Substitutions in a nanobody modelled against YybR

A lysine projected from one helix of the target site, near a short loop bearing an aspartate. The target was YybR, a putative helix-turn-helix transcriptional regulator from Bacteroidota.

Target sequence: MAAIKESSTIQQNKKIALDLCPVTYVMEKIGGYWKPIILYHLSTSDKRYSELKRAIPAVTEKMLIQHLKQLENDGLVIRTAKPVVPPHVTYNLSQSGKGLIPVIQAMAEWAFKEMEGEYK

Starting nanobody: EVQLVESGGGVVQPGGSLRLSCAASGFTISKYNTYWYRQAAGIERELIASIDRSGSIDYVDSVKGRFTISRDNSENTMYLQMNSLRAEDTGLYYCAAITERGGYPKLYWGQGTLVTVSS

Computed backbone of the complex, before any changes:
Amino acid sequence: MAAIKESSTIQQNKKIALDLCPVTYVMEKIGGYWKPIILYHLSTSDKRYSELKRAIPAVTEKMLIQHLKQLENDGLVIRTAKPVVPPHVTYNLSQSGKGLIPVIQAMAEWAFKEMEGEYK
Amino acid sequence: EVQLVESGGGVVQPGGSLRLSCAASGFTISKYNTYWYRQAAGIERELIASIDRSGSIDYVDSVKGRFTISRDNSENTMYLQMNSLRAEDTGLYYCAAITERGGYPKLYWGQGTLVTVSS
């Protein structure tokens, strides 16, 4: 009963949050430390897993794989595996993911100005 | 010194064709994703086509089958061939790239080239 209640509460809270502010929709898709960073690196080029891991050395392989799967499930990232041995796997932004490029850039520009003290 | 310079815009009749060019300098176009955007009056810029480093190409539904993106790596130039043009294709066309020059991804735009589709 607790698992069903918690699941229902989580779904109800998501519905309420979306009704109040559409930015919540974006935060559900890209919130946290790693998802914006992954999307930002994929905006420059499609990448193999090893290129992404090298670009983000602080993320563990478990976390990177998990977040890539979540981004794929949300339709923001496309995983392509060529049928060769060993498998050749690349990641790229979907059309929806590419639509986030100006959003992420605006967030970065705001953060850059804030860190330099331009809003004081 | 990353620069993107669009050219090839003009006035055409409905059903006509234009070829846009995006000459890149300060980076190697084949190492990055490159993008075409357009902006009609009173509307935000919209992504319409892209070509990835690997050569993978995406189009939005409204231009699919009519527009073709390509690049010439020896000329460091991206192209947009626009066929079967419609009045709603009128707008300012931009190319864009996000590069990691200086260790931080940054979005670069060209100045835009105007396409007018009218009878």
């Amino acid at each position: 009963m607790a698992a069903i209640k918690e699941s229902s509460t989580i779904q109800q809270n998501k519905k309420i949050a979306l009704d109040l502010c559409p930015v919540t929709y974006v935060m559900e898709k890209i919130g946290g430390y790693w998802k914006p960073i992954i999307l930002y690196h994929l905006s420059t080029s499609d990448k193999r897993y090893s290129e992404l891991k090298r670009a983000i050395p602080a993320v563990t392989e478990k976390m990177l794989i998990q977040h890539l799967k979540q981004l794929e499930n949300d339709g923001l990232v496309i995983r392509t595996a060529k049928p060769v041995v060993p498998p050749h796997v690349t990641y790229n932004l979907s059309q929806s993911g590419k639509g986030l490029i100006p959003v992420i850039q605006a967030m970065a520009e705001w953060a850059f100005k804030e860190m330099e003290g331009e809003y004081k | 010194e990353v620069q993107l310079v669009e050219s090839g815009g003009g006035v055409v009749q409905p059903g006509g064709s234009l070829r846009l060019s995006c000459a890149a300098s300060g980076f190697t176009i084949s190492k990055y994703n490159t993008y075409w955007y357009r902006q009609a009056a009173g509307i935000e810029r919209e992504l319409i086509a892209s070509i990835d480093r690997s050569g993978s190409i995406d189009y939005v539904d409204s231009v699919k089958g009519r527009f073709t993106i390509s690049r010439d790596n020896s000329e460091n130039t991206m192209y947009l061939q626009m066929n079967s043009l419609r009045a709603e294709d009128t707008g300012l066309y931009y190319c864009a790239a996000i590069t990691e020059r200086g260790g931080y991804p940054k979005l670069y735009w060209g100045q835009g080239t105007l396409v007018t589709v009218s009878s």

All structures, and the outcomes judged from their interfaces, were computed rather than measured. Numbering ran sequentially along each chain, following no antibody scheme. Every substitution was made in the binder, on the running best.

1. S54->L replaced a CDR2 serine that hydrogen-bonded to target D46 through both side chain and backbone. Its predicted effect on binding was strongly unfavorable. No reliable pose emerged, but losing the hydroxyl and adding nonpolar bulk beside a carboxylate were plausible causes.

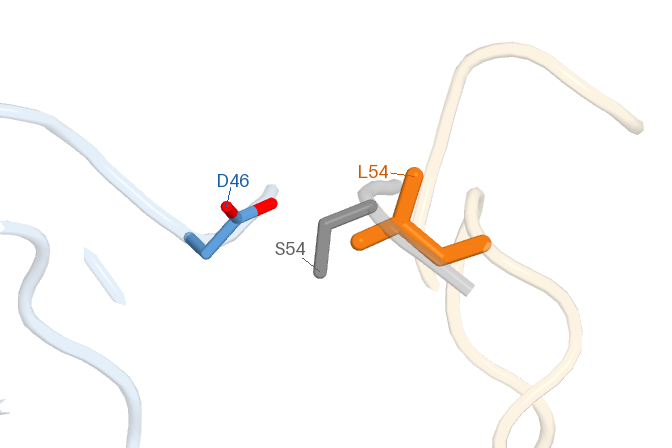
S54->L beside target D46, with the old side chain gray, the new one orange and target residues blue. Only one of the repeated predictions is pictured each time, with dashes for its possible hydrogen bonds; the text follows the consensus of the predictions, so the two can differ.

2. N33->Y, R53->H, I98->Q and P105->M came together. Binder N33 and R53 had hydrogen-bonded around the target's D46 loop, I98 lay against target S43, T44 and I101, and P105 met target Y40 and T44. The variant's predicted binding fell far below the running best. It could not be placed with confidence, and no single substitution could be blamed.

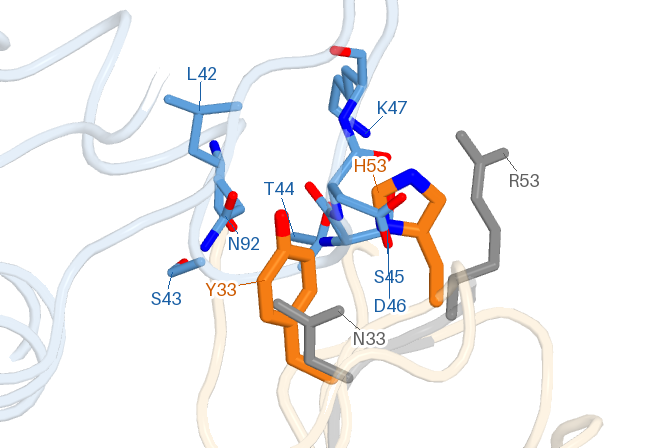
N33->Y and R53->H laid onto the earlier pose, with target L42 through K47 and N92.

3. E100->K reversed the charge of a CDR3 residue that hydrogen-bonded to target H41 and rested on T44. Predicted affinity class: severely compromised. The pose was uncertain, though lysine probably could not replace glutamate as a hydrogen-bond acceptor.

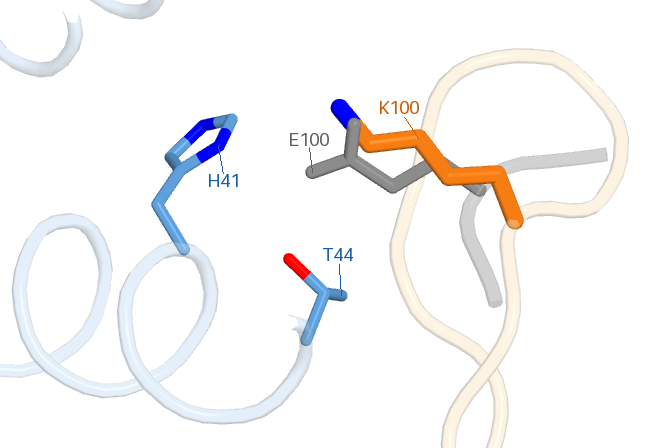
E100->K with target H41 and T44.

4. N33->H altered the CDR1 residue that hydrogen-bonded to the target backbone at L42, T44 and D46. The computed call on binding was strongly unfavorable. No dependable pose resulted, perhaps because a ring could not fit where the compact amide had sat.

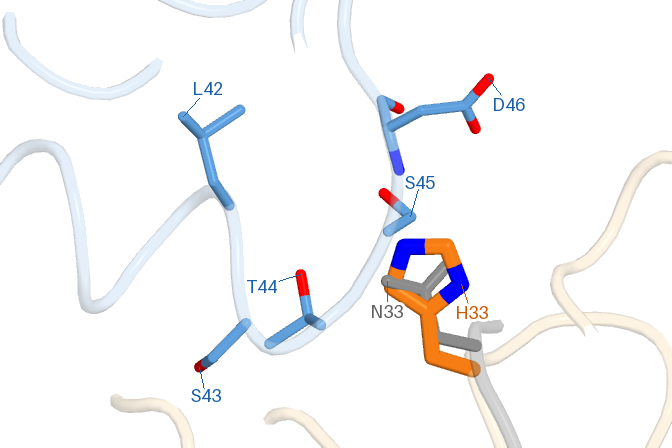
N33->H with target L42 through D46.

5. Y35->R, S54->G, Y59->P and P105->L replaced residues that hydrogen-bonded to target S43, D46, Q95 and Y40, respectively. Modelled binding greatly underperformed the running best. With no trustworthy pose, the cause stayed open, although an arginine near target K98 might have been repelled.

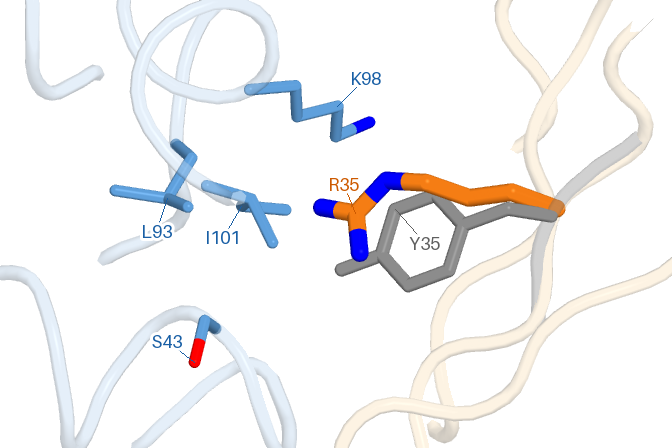
Y35->R laid onto the earlier pose, with target S43, L93, K98 and I101.

6. S54->R put a positive side chain in place of the serine bonded to target D46. Expected affinity was severely compromised. Despite the complementary charge, no convincing pose formed. Together with the leucine result, this suggested a need for a small polar residue.

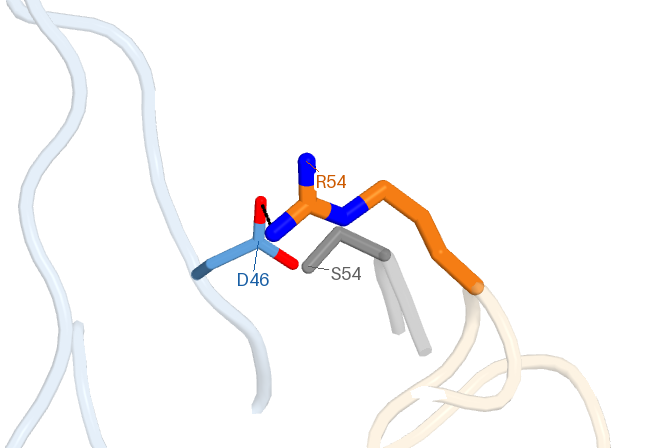
S54->R beside target D46.

7. I98->V shortened a CDR3 side chain lying against target S43, T44 and I101. The predicted effect on binding was favorable, and the variant became the running best. Valine traded target I101 for Y40, while binder Y37, L107 and W109 gained contact with target P102. The smaller residue probably let the surrounding surfaces settle closer.

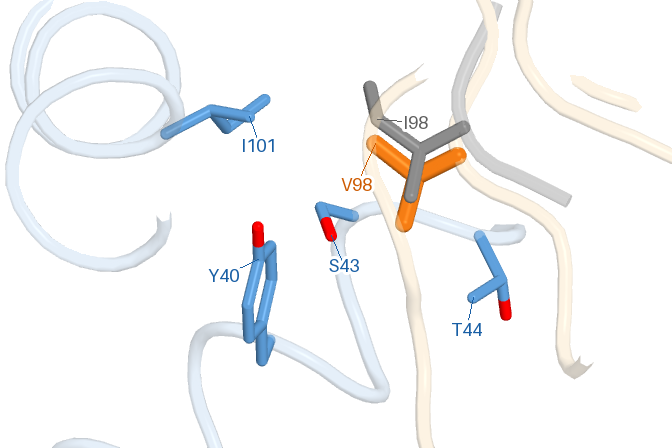
I98->V with target Y40, S43, T44 and I101.

8. K106->R changed a CDR3 residue that only grazed target Y40 and Q105. Predicted binding paralleled the running best, so lysine stayed. Arginine remained just as peripheral, and binder W109 lost contact with target P102 at no evident cost.

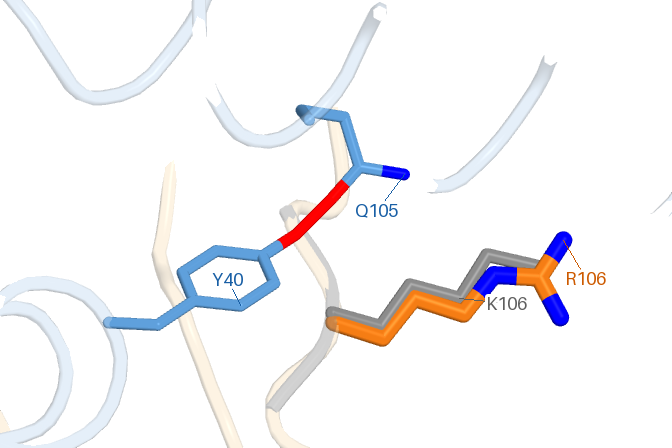
K106->R with target Y40 and Q105.

9. S56->I enlarged a CDR2 residue that had no lasting contact with the target. Predicted affinity class: improved, making this the running best. Isoleucine reached target N92, and that added packing probably explained the gain, even though binder W109 left target P102.

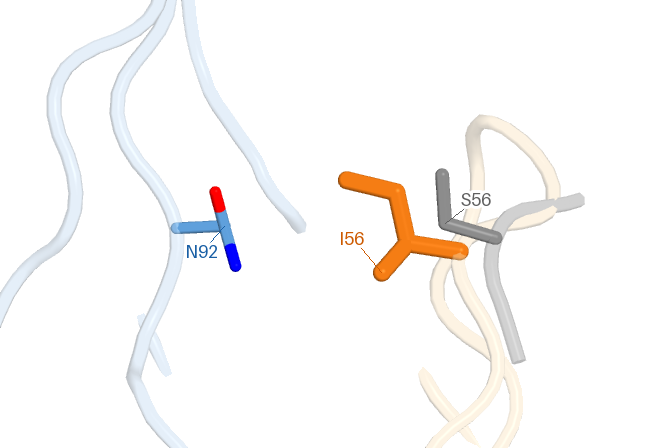
S56->I beside target N92.

10. P105->V replaced the CDR3 proline nestled against target Y40, H41 and T44. The computed call on binding was unfavorable. Valine missed target H41, and binder V98 lost target Y40, suggesting that a short, branched side chain fitted this helix surface poorly.

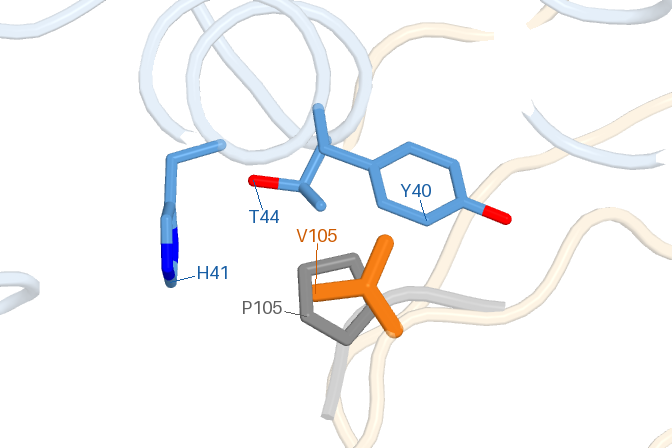
P105->V with target Y40, H41 and T44.

11. D52->H, R53->T, Y104->R and P105->M spanned CDR2 and CDR3. Binder D52 had paired with target K98 while sitting near the like-charged D46, and binder R53 had held the target loop and salt-bridged to E51. Binder Y104 had touched target F112, and P105 the patch around target H41. The variant's predicted binding outperformed the running best, and all four substitutions were carried forward. Histidine hydrogen-bonded to target D46 and K98, while threonine kept a bond to the D46 backbone but gave up the salt bridge. Arginine still touched target F112, and methionine kept proline's packing while adding a backbone hydrogen bond to target Y40. Binder N33 switched from the backbone of target D46 to its side chain, and binder S54 and Y59 lost backbone bonds. Relief of charge repulsion may have helped, but no substitution was isolated.

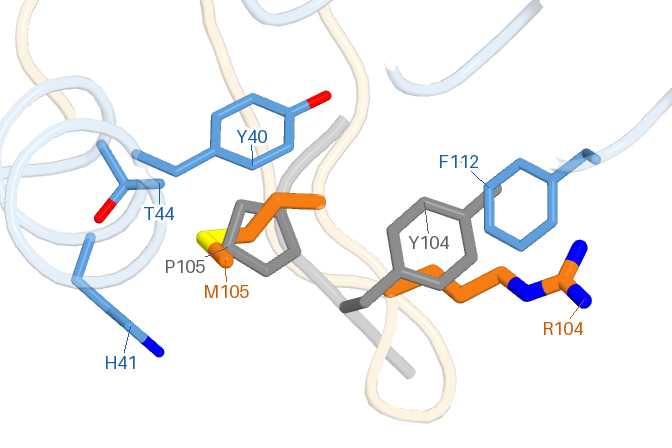
P105->M and Y104->R with target Y40, H41, T44 and F112.

12. K106->T removed a charge at the fringe of target Y40 and Q105. Expected affinity was essentially unaltered, and the substitution was not kept. Threonine also only brushed those residues, consistent with a minor role for this side chain.

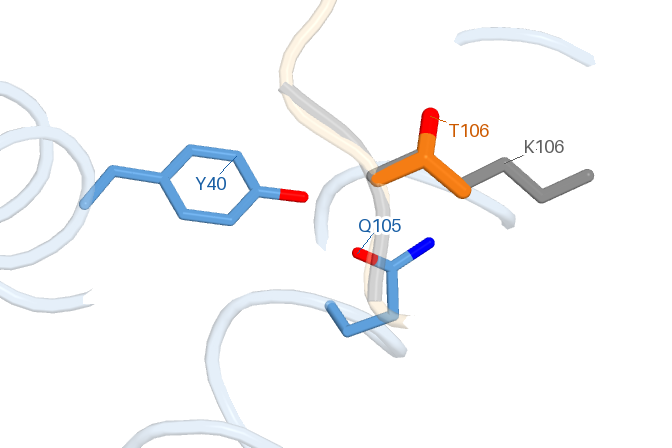
K106->T with target Y40 and Q105.

13. H52->E replaced the histidine bridging target D46 and K98. Its predicted effect on binding was unfavorable. Glutamate salt-bridged to target K98 and hydrogen-bonded to N92, but returned negative charge to the vicinity of D46. Binder N33 lost its bond to that aspartate, and binder I56 left target N92. These costs apparently outweighed the new bonds, including backbone ones elsewhere.

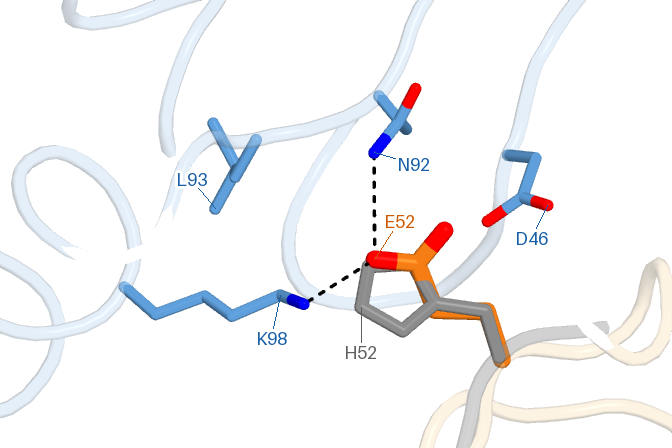
H52->E with target D46, N92, L93 and K98.

14. T53->G removed a side chain that rested on target S45 and hydrogen-bonded to the D46 backbone. Modelled binding underperformed the running best. Glycine made no persistent contact, and binder I56 lost target N92, so threonine may have helped hold CDR2 in place.

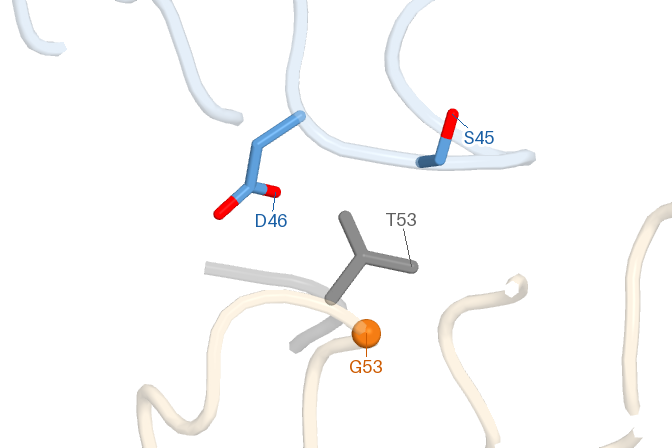
T53->G with target S45 and D46.

15. R104->T shortened the CDR3 residue leaning on target F112. Predicted affinity class: essentially unaltered, and arginine stayed. Threonine made no steady contact, implying that touching F112 contributed little.

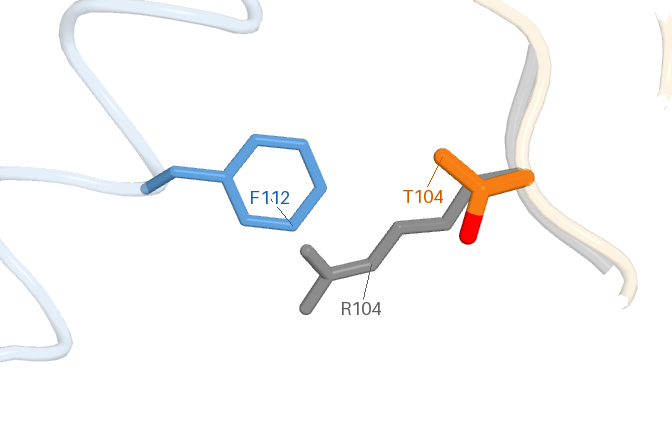
R104->T with target F112.

16. K31->S trimmed a CDR1 lysine that scarcely reached target T44 and S45. The computed call on binding was neutral, and the running best stood. Serine was equally marginal, which probably explained the indifference.

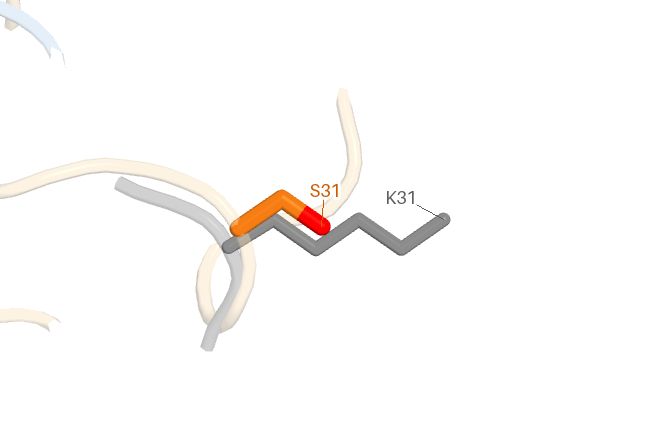
K31->S, with no target residue close enough to draw.

17. T53->K placed a long, charged side chain where threonine had met target S45 and the D46 backbone. Predicted binding fell below the running best. Lysine kept the packing but lost the hydrogen bond, while binder H52 and I56 stopped packing against target K98 and N92, respectively. As with glycine, the missing bond seemed to loosen CDR2.

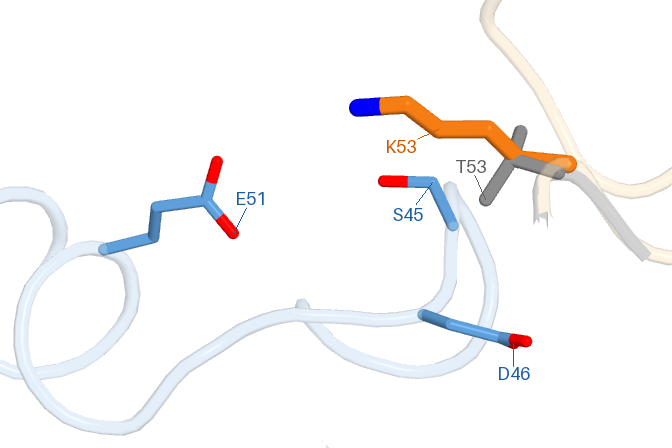
T53->K with target S45, D46 and E51.

18. Y32->F, Y35->F, S54->D and R104->W came together. Binder Y32 and R104 had touched target T44 and F112, while Y35 and S54 had hydrogen-bonded to the target's S43 backbone and D46, respectively. Expected affinity was compromised. Packing persisted at each position, but those hydrogen bonds vanished and the new aspartate sat near target D46. Lost bonds or repulsion could have been responsible, and the variant did not separate them.

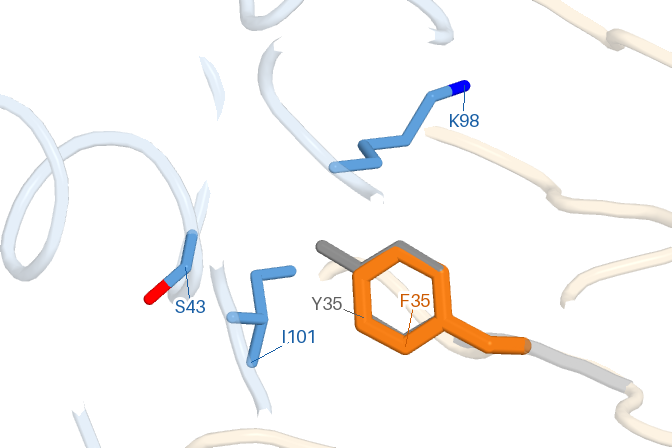
Y35->F with target S43, K98 and I101.

19. R104->V put a small nonpolar residue in place of the arginine against target F112. The predicted effect on binding was neutral, and arginine was retained. Valine, like threonine, gave up the contact, again suggesting it was dispensable.

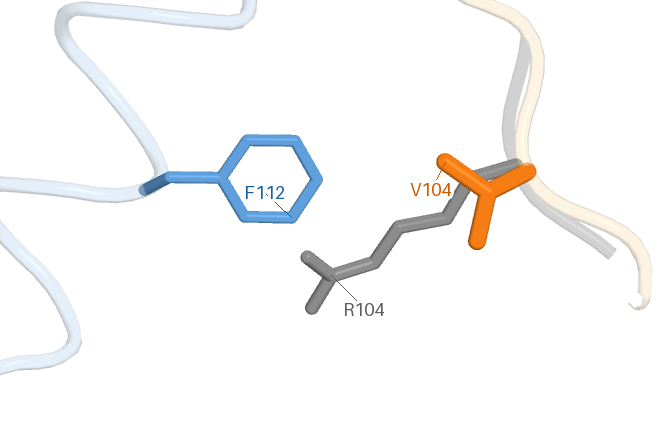
R104->V with target F112.

The overall best carried D52->H, R53->T, S56->I, I98->V, Y104->R and P105->M. Its interface was confidently modelled, and its predicted binding was far better than the starting design's.

Final sequence: EVQLVESGGGVVQPGGSLRLSCAASGFTISKYNTYWYRQAAGIERELIASIHTSGIIDYVDSVKGRFTISRDNSENTMYLQMNSLRAEDTGLYYCAAVTERGGRMKLYWGQGTLVTVSS

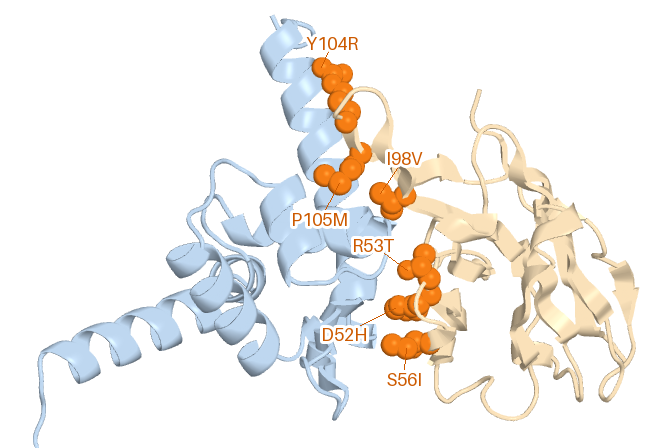
The final complex, with the target pale blue, the binder pale orange and side chains that differ from the start as orange spheres.

Along target L42 through D46, the predictions favored compact hydrogen-bonding residues: binder N33, T53 and S54, with H52 linking target D46 and K98. In the best model, binder Y35, L47, S50 and D58 surrounded that lysine, and the Y35 hydroxyl reached the target backbone. The predictions also favored well-fitted nonpolar packing, with binder V98 and M105 against target Y40 and T44, and binder I56 against target N92. Binder positions 31, 104 and 106 tolerated the single substitutions tried.

The predictions argued against acidic side chains beside target D46, extra bulk at binder 33 or 54, and losing the hydrogen bond from binder 53. They also disfavored valine at binder 105 and lysine in place of binder E100.